Side-chain swaps in a minibinder against a Flavobacterium SRPBCC domain-containing protein

The surface covered by the binder consisted mainly of a helical stretch, the edge of a β-strand and the adjoining loops of an SRPBCC domain-containing protein from an unclassified Flavobacterium. All structures and binding outcomes described here were computed by prediction, and none was measured.

Target sequence: MITVQNTINASIDTVWDFWTLPEHIVNWNIPSPDWHNPYAENDLKVGGKFKYTMGTKDGSMGFDFEGTYTKVDHHALIAYKLLDNRTGIVRFETAGSTVKIAETFEPEKENSEALQEQFLKGVIANFKAYVESFNRNTQI

Starting minibinder, 68 residues: RRATRAYLLFLETPKGRYRVIMVKFGDDDWRALIIDLDTGERVTEISPEIKEAFKKDEIGREILKELQ

Folding the sequences together gives this model.
Amino acid sequence: MITVQNTINASIDTVWDFWTLPEHIVNWNIPSPDWHNPYAENDLKVGGKFKYTMGTKDGSMGFDFEGTYTKVDHHALIAYKLLDNRTGIVRFETAGSTVKIAETFEPEKENSEALQEQFLKGVIANFKAYVESFNRNTQI
Amino acid sequence: RRATRAYLLFLETPKGRYRVIMVKFGDDDWRALIIDLDTGERVTEISPEIKEAFKKDEIGREILKELQ
């Protein structure tokens, strides 16, 4: 199991909506600027399906992050199972005016754990930047 | 109501470059946010040039099938 966490300087309402709404996901769900996420689908309920299409802008790499939700506790926790049965949990902890996001997941075997951890760290850091700067830029 | 799907597309025309987010709410309720990447301003009307570029885009063609 790998855990990546970060602290987001925004309300839980904002963090939850930006994490879960497809129109936001397509903007932030990349580890670095050479990636893009051109598609997001999200049915946020137990048994609901999600799919995020991710790839490099030059087309050399790409995959779908796809699965089914196993638990959804509003503003607190999202648990999922991927198509290969690997599991993950996203926890949201409010502290004052901030939210700590922690994602814990089962690593896949084709890539090193360090690479997978670095990838998710990049994604969550980009999420932080997106959320904290959103009102200043008024972009989707 | 909540959006169910979203696409991010980048379109290039003779007149400009555009960042397009297509957002689906329910079965036939699609909305678009279009930003002119050269000016930074929101585009409120879809020009023939943008529509033509959209038709050439792989994802754009899939979305157009649903709008027809």
């Amino acid at each position: 199991m790998i855990t990546v966490q970060n602290t987001i300087n925004a309300s839980i309402d904002t963090v939850w909506d930006f994490w879960t709404l497809p129109e936001h996901i397509v903007n932030w769900n990349i580890p670095s600027p050479d990636w893009h996420n051109p598609y997001a689908e999200n049915d946020l309920k137990v048994g609901g399906k999600f799919k995020y299409t991710m790839g490099t802008k030059d087309g050399s790499m790409g995959f779908d992050f796809e699965g089914t939700y196993t638990k959804v506790d509003h503003h607190a926790l999202i648990a999922y199972k991927l198509l290969d049965n690997r599991t993950g949990i996203v926890r949201f902890e409010t502290a004052g005016s901030t939210v700590k996001i922690a994602e814990t997941f089962e690593p896949e075997k084709e890539n090193s754990e360090a690479l997978q951890e670095q990838f998710l760290k990049g994604v969550i850091a980009n999420f932080k930047a997106y959320v904290e700067s959103f009102n200043r830029n008024t972009q989707i | 109501r909540r959006a169910t799907r979203a696409y991010l597309l980048f379109l290039e025309t003779p007149k400009g470059r555009y960042r397009v987010i297509m957002v689906k709410f329910g079965d036939d309720d699609w909305r678009a946010l279009i930003i002119d990447l050269d000016t930074g301003e929101r585009v409120t009307e879809i020009s023939p040039e943008i529509k033509e570029a959209f038709k050439k885009d792989e994802i754009g063609r899939e979305i157009l099938k649903e709008l027809q």

The binder's first strand lay along the target's strand edge, with backbone hydrogen bonds from binder Thr4, Ala6 and Leu8 to target Asn42, Ala40 and Pro38, respectively. Its second strand faced the target's helical stretch. Each mutant was made from, and compared with, the best design so far, called the baseline.

The first mutant carried L8W, in the first strand, where the leucine had rested against target Val26 and Pro38. The predicted consequence was impaired binding. The mutant could not be placed on the target with confidence, possibly because the indole was too bulky for a site so close to the paired backbones.

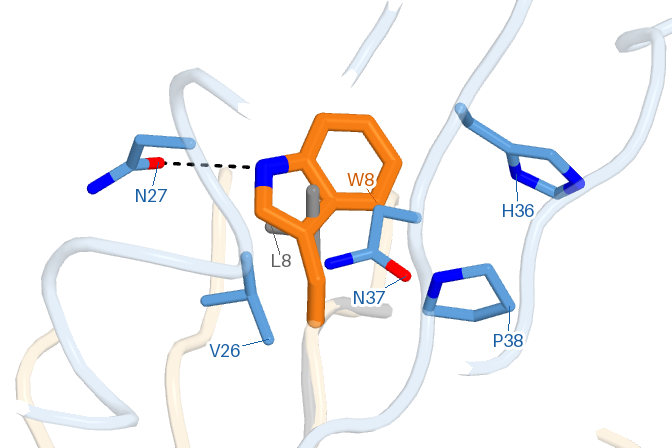
L8W beside target Val26 and Pro38, with the old side chain in gray, the new one in orange and target residues in blue. In every panel, a dashed line is a polar contact in that particular model; the discussion ignores those that don't recur across predictions.

R5W replaced a first-strand arginine that had lain against target Tyr39 and Glu41. With this swap, the design was probably a weaker binder than the baseline, as modelled. No reliable arrangement of the complex emerged. A flexible, positive side chain may suit the acidic Glu41 better than a rigid, neutral ring.

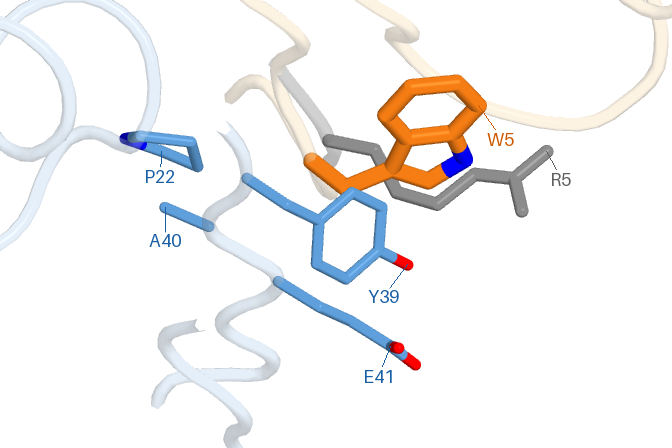
R5W with target Pro22, Tyr39, Ala40 and Glu41.

R5K changed the same arginine, and V23T changed a second-strand valine that had touched target Glu23. Following these swaps, the complex showed improved predicted binding, and the mutant became the baseline. Both new residues kept the old partners, while binder Ala6 gained contact with target Glu23 and binder Ile21 with target Val26. Lysine preserves the positive charge, and threonine keeps valine's branched shape while adding a hydroxyl that may suit an acidic neighbor. Neither swap was tested alone.

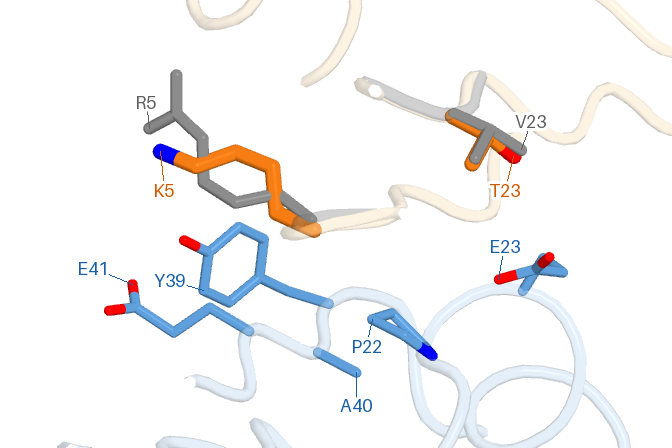
R5K and V23T with target Glu23, Tyr39 and Glu41.

Y7R and L8K altered adjacent first-strand residues: the tyrosine had touched target Tyr39, and the leucine target Val26 and Pro38. The binder bearing both was predicted to stick worse than the baseline. Arg7 still met Tyr39. Lys8 kept Val26 and the backbone bond, but exchanged packing against Pro38 for a hydrogen bond to target Asn27, and binder Ile21 lost contact with Val26. Losing an aromatic pairing or adding neighboring positive charges could have been costly, although this mutant alone could not separate the swaps.

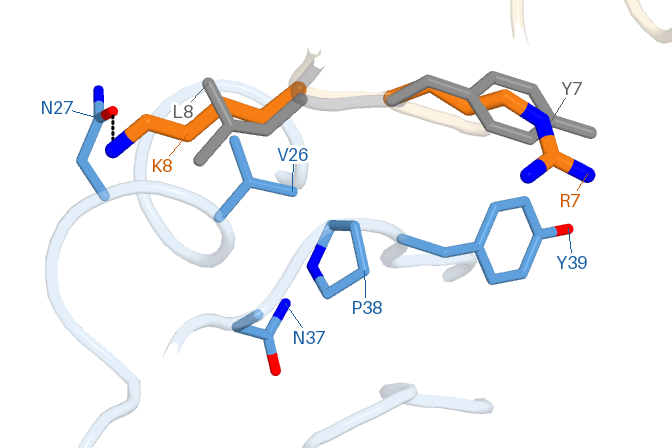
Y7R and L8K with target Val26, Asn27, Pro38 and Tyr39.

Y7E removed the ring next to target Tyr39, while R19Y replaced a second-strand arginine that had hydrogen-bonded to target Asn27. According to the prediction, the pair made the binder far worse at holding the target. Its bound position was uncertain, so new contacts could not be assigned. Disturbing an aromatic contact and a polar one together may have been too much.

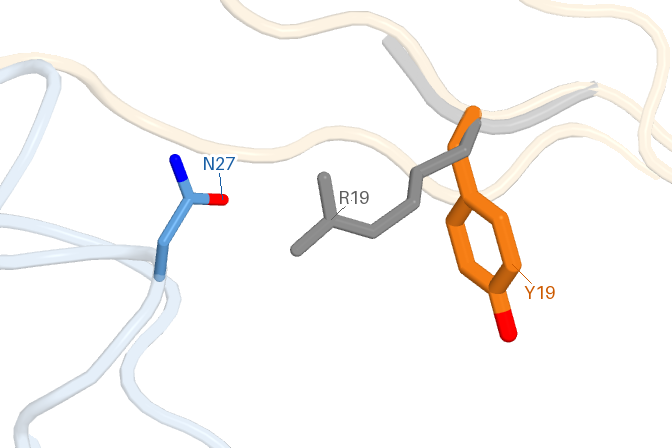
R19Y near target Asn27, with the mutant laid onto the earlier design's pose.

K5A, A6M and L8F all fell in the first strand. Lys5 had touched target Tyr39 and Glu41, Ala6 had sat against target Pro22, Glu23 and Val26, and Leu8 against Val26 and Pro38. The computed interaction was far weaker than that of the baseline, and no dependable complex was obtained. Larger residues at positions 6 and 8 might have pushed the strands apart, but the loss of the lysine could also have contributed.

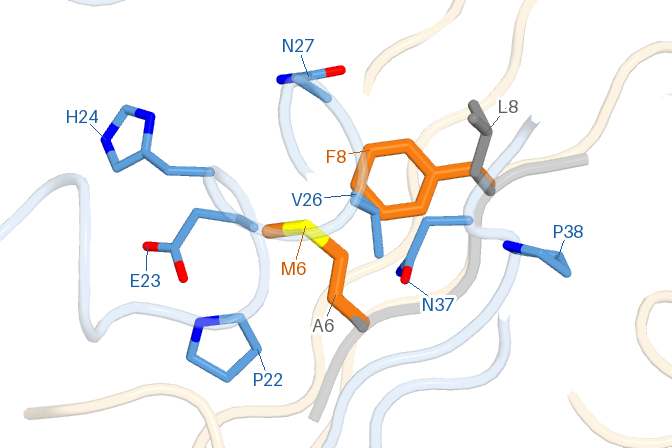
A6M and L8F, superimposed on the earlier design's pose, with target Pro22, Glu23, Val26 and Pro38.

The next mutant combined A3K, A6N and I21Q. Binder Ala3, in a loop, had touched target Pro22; Ala6 had fitted against target Pro22, Glu23 and Val26; and second-strand Ile21 had met Val26. What followed was a large predicted impairment, with no trustworthy placement of the binder. All three swaps brought polar groups toward a largely nonpolar patch, where shedding water would probably be costly.

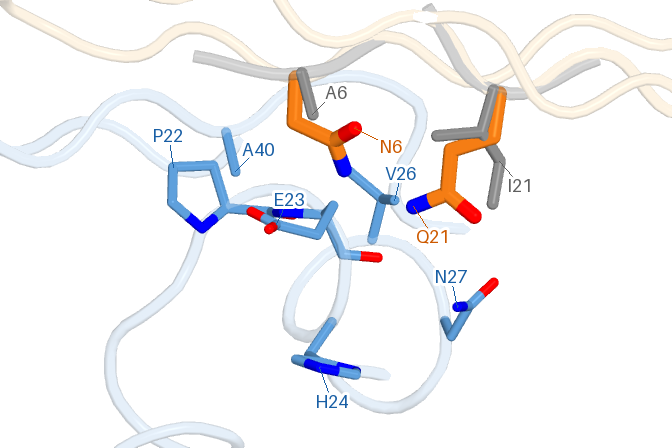
A6N and I21Q, overlaid on the earlier design's pose, with target Pro22, Glu23 and Val26.

L8K was then made alone, replacing the leucine that lay against target Val26 and Pro38. Carrying it, the design was expected to be a stronger binder than the baseline, and the swap was kept. Lys8 again touched Val26, held the backbone bond to Pro38 and hydrogen-bonded to target Asn27, while binder Ile21 lost its Val26 contact. Lysine's hydrocarbon stem plausibly stood in for leucine while its amine reached a polar partner. The comparison also implicated Y7R in the earlier double mutant's decline, at least alongside Lys8.

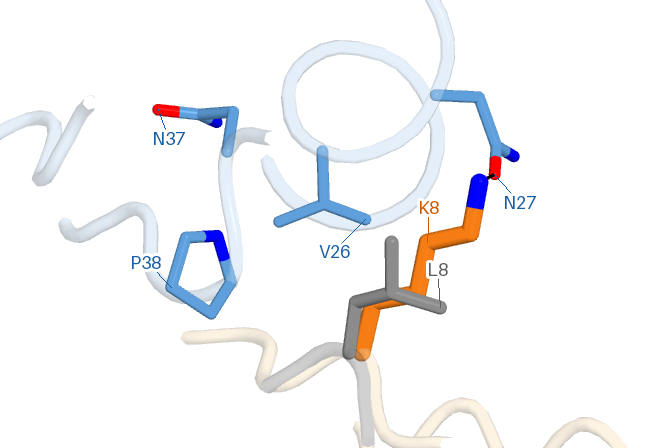
L8K with target Val26, Asn27, Asn37 and Pro38.

A3L enlarged the loop alanine next to target Pro22, and T23N replaced the threonine next to target Glu23. The binder bearing these swaps was modelled as sticking far worse than the baseline. Its position on the target was left unresolved. Crowding at Pro22 and a poorer fit at Glu23 were both possible causes.

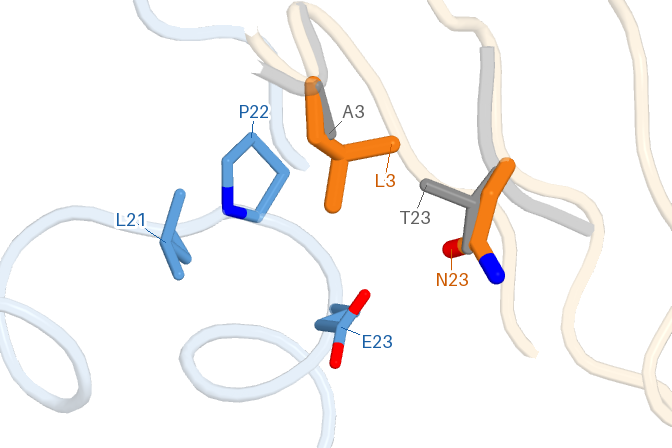
A3L and T23N with target Leu21, Pro22 and Glu23.

A6N was paired with K8I, altering the alanine tucked against target Pro22, Glu23 and Val26 and the lysine that reached target Val26 and Asn27. In the prediction, these swaps left the binder far less able to hold the target, and no convincing binding mode was found. Isoleucine cannot make a side-chain hydrogen bond, and asparagine may not fit where a methyl group had sat. Each enlargement of Ala6 had accompanied a large decline, though always together with other swaps.

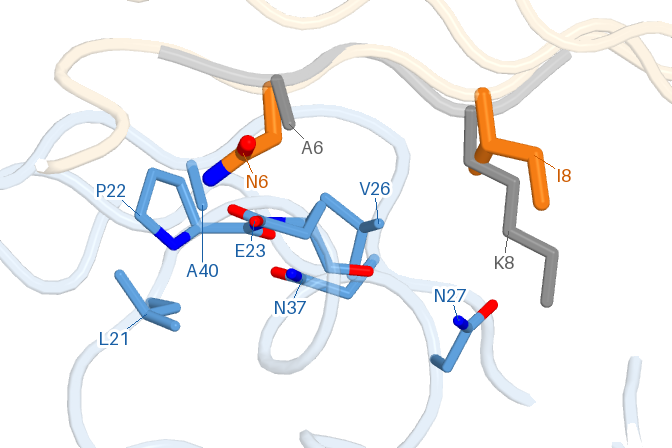
A6N and K8I, laid onto the earlier design's pose, with target Pro22, Glu23, Val26 and Asn27.

D29S in the third strand, T44P in a loop and K51I in the first helix changed binder residues that had no steady contact with the target. This mutant formed a stronger computed interaction than the baseline, and all three swaps were carried forward. The new residues also made no lasting contact, but binder Arg31, in the third strand, gained a salt bridge to target Glu23. Removing the nearby negative charge of Asp29 may have freed the arginine, although effects of the other two swaps on the fold could not be excluded.

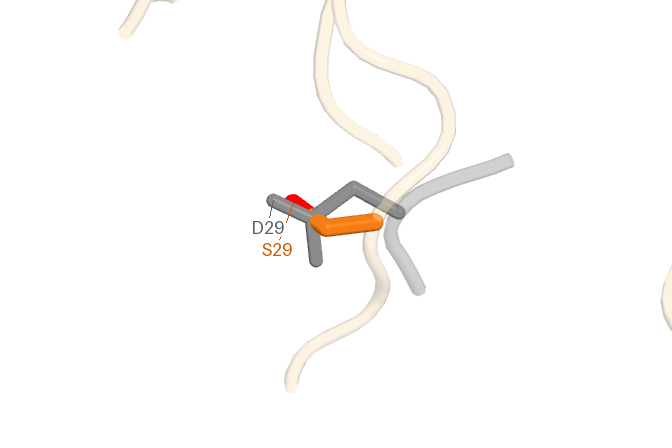
D29S, with no target residue close enough to be drawn.

T4I, I21D and G26E were introduced together. Binder Thr4 had bonded through its backbone to target Asn42, Ile21 now only grazed target Glu23, Val26 and Asn27, and the loop residue Gly26 had no regular partner on the target. The resulting complex showed impaired predicted binding. Ile4 kept the backbone bond, neither acidic residue engaged the target steadily, and binder Thr23 lost contact with Glu23. Repulsion between Asp21 and Glu23 was one possible explanation.

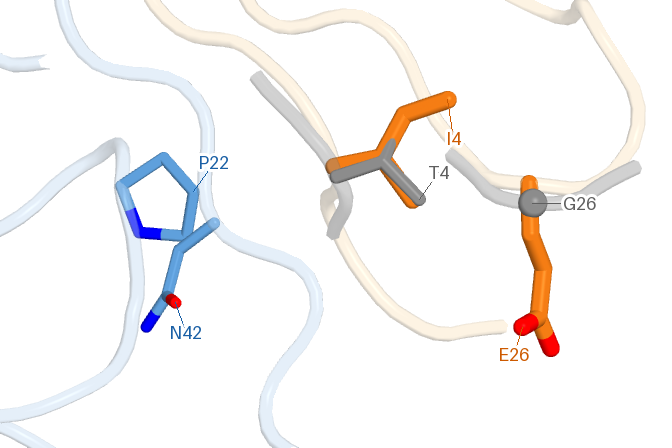
T4I and G26E with target Pro22 and Asn42.

W30Y exchanged a third-strand tryptophan that made no sustained target contact. The binder bearing it was predicted to stick about as well as the baseline, which was retained. Tyr30 likewise stayed out of the interface, and one aromatic residue presumably substituted adequately for another.

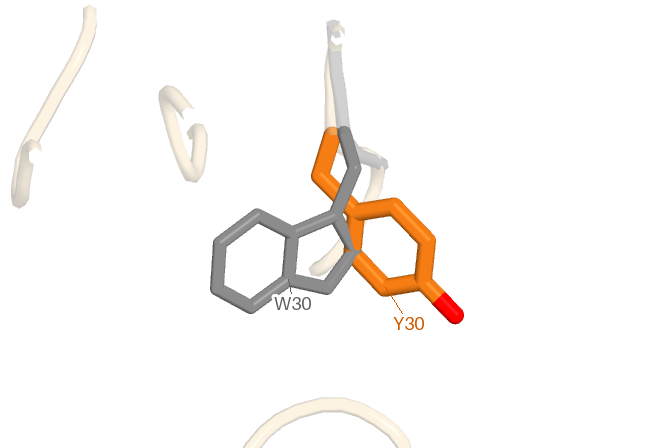
W30Y, with no target residue near enough to show.

R42E reversed the charge of a binder loop residue with no persistent target partner. According to the prediction, it made the binder neither appreciably better nor worse at holding the target, and it was not kept. The glutamate found no partner either, suggesting that charge mattered little at this site.

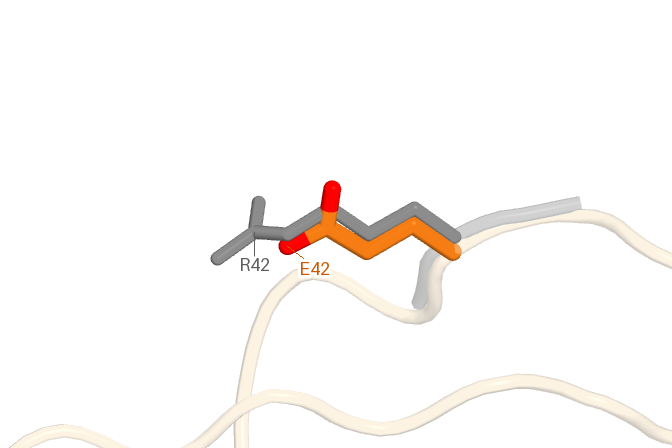
R42E, with no target residue within drawing range.

R2K, Y7K and K8L changed three interface residues. Binder Arg2, in the opening loop, had hydrogen-bonded to target Thr20 and touched Leu21; Tyr7 had met target Tyr39; and Lys8 had reached target Val26 and Asn27. A large loss of predicted binding followed. Lys2 merely brushed target Leu44, whereas Lys7 still lay against Tyr39. Leu8 packed against Val26 and Pro38 and kept the backbone bond, while binder Arg19 and Ile21 regained their contacts with Asn27 and Val26, respectively. These gains apparently did not offset the combined loss of the Arg2 contacts, the aromatic ring and the Lys8 side-chain bond.

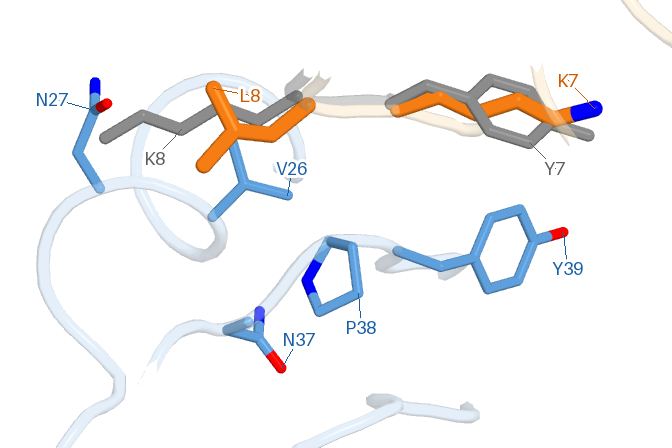
Y7K and K8L with target Val26, Asn27, Pro38 and Tyr39.

T23N, made alone, replaced the second-strand threonine resting on target Glu23. The modelled interaction was far weaker than that of the baseline. Asn23 scarcely reached Glu23, and binder Ala6 lost its contact with that residue too. Because valine and threonine had both packed there, a compact β-branched shape seemed to matter more than polarity. This swap might also have sufficed to explain the earlier decline with A3L.

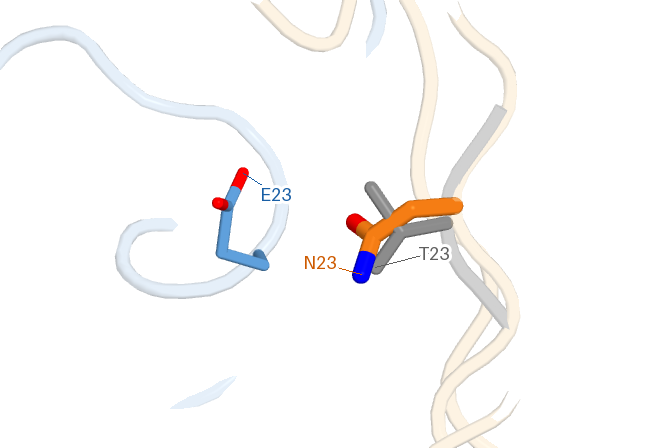
T23N beside target Glu23.

The best design overall carried R5K, L8K, V23T, D29S, T44P and K51I. Its predicted binding was far better than that of the starting design, and its interface was modelled with confidence.

Final sequence: RRATKAYKLFLETPKGRYRVIMTKFGDDSWRALIIDLDTGERVPEISPEIIEAFKKDEIGREILKELQ

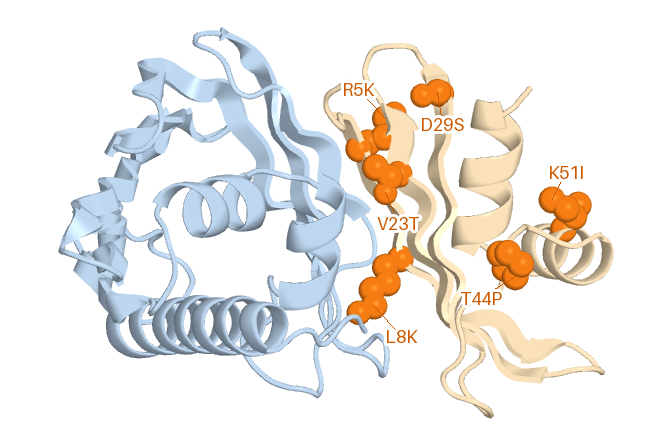
The whole final complex, with the target in pale blue, the binder in pale orange and side chains that differ from the start as orange spheres.

Taken together, the predictions favored a binder strand paired through the backbone at positions 4, 6 and 8 with target Asn42, Ala40 and Pro38. The clearest side-chain preferences were lysine at 8, spanning target Val26 and Asn27; tyrosine at 7, against target Tyr39; a flexible, positive residue at 5, beside target Tyr39 and Glu41; and a small β-branched residue at 23, against target Glu23. Evidence from combined swaps also supported arginine at 2 for target Thr20 and Leu21, alanines at 3 and 6 against the target helix, and an Arg31 salt bridge to Glu23. Binder Ile59, in the second helix, covered target Pro38 but was never varied. The predictions disfavored tryptophan at 5 or 8, arginine at 7 next to Lys8, and asparagine at 23. Less certainly, they also argued against enlarging Ala6 or placing a polar or acidic side chain at 21.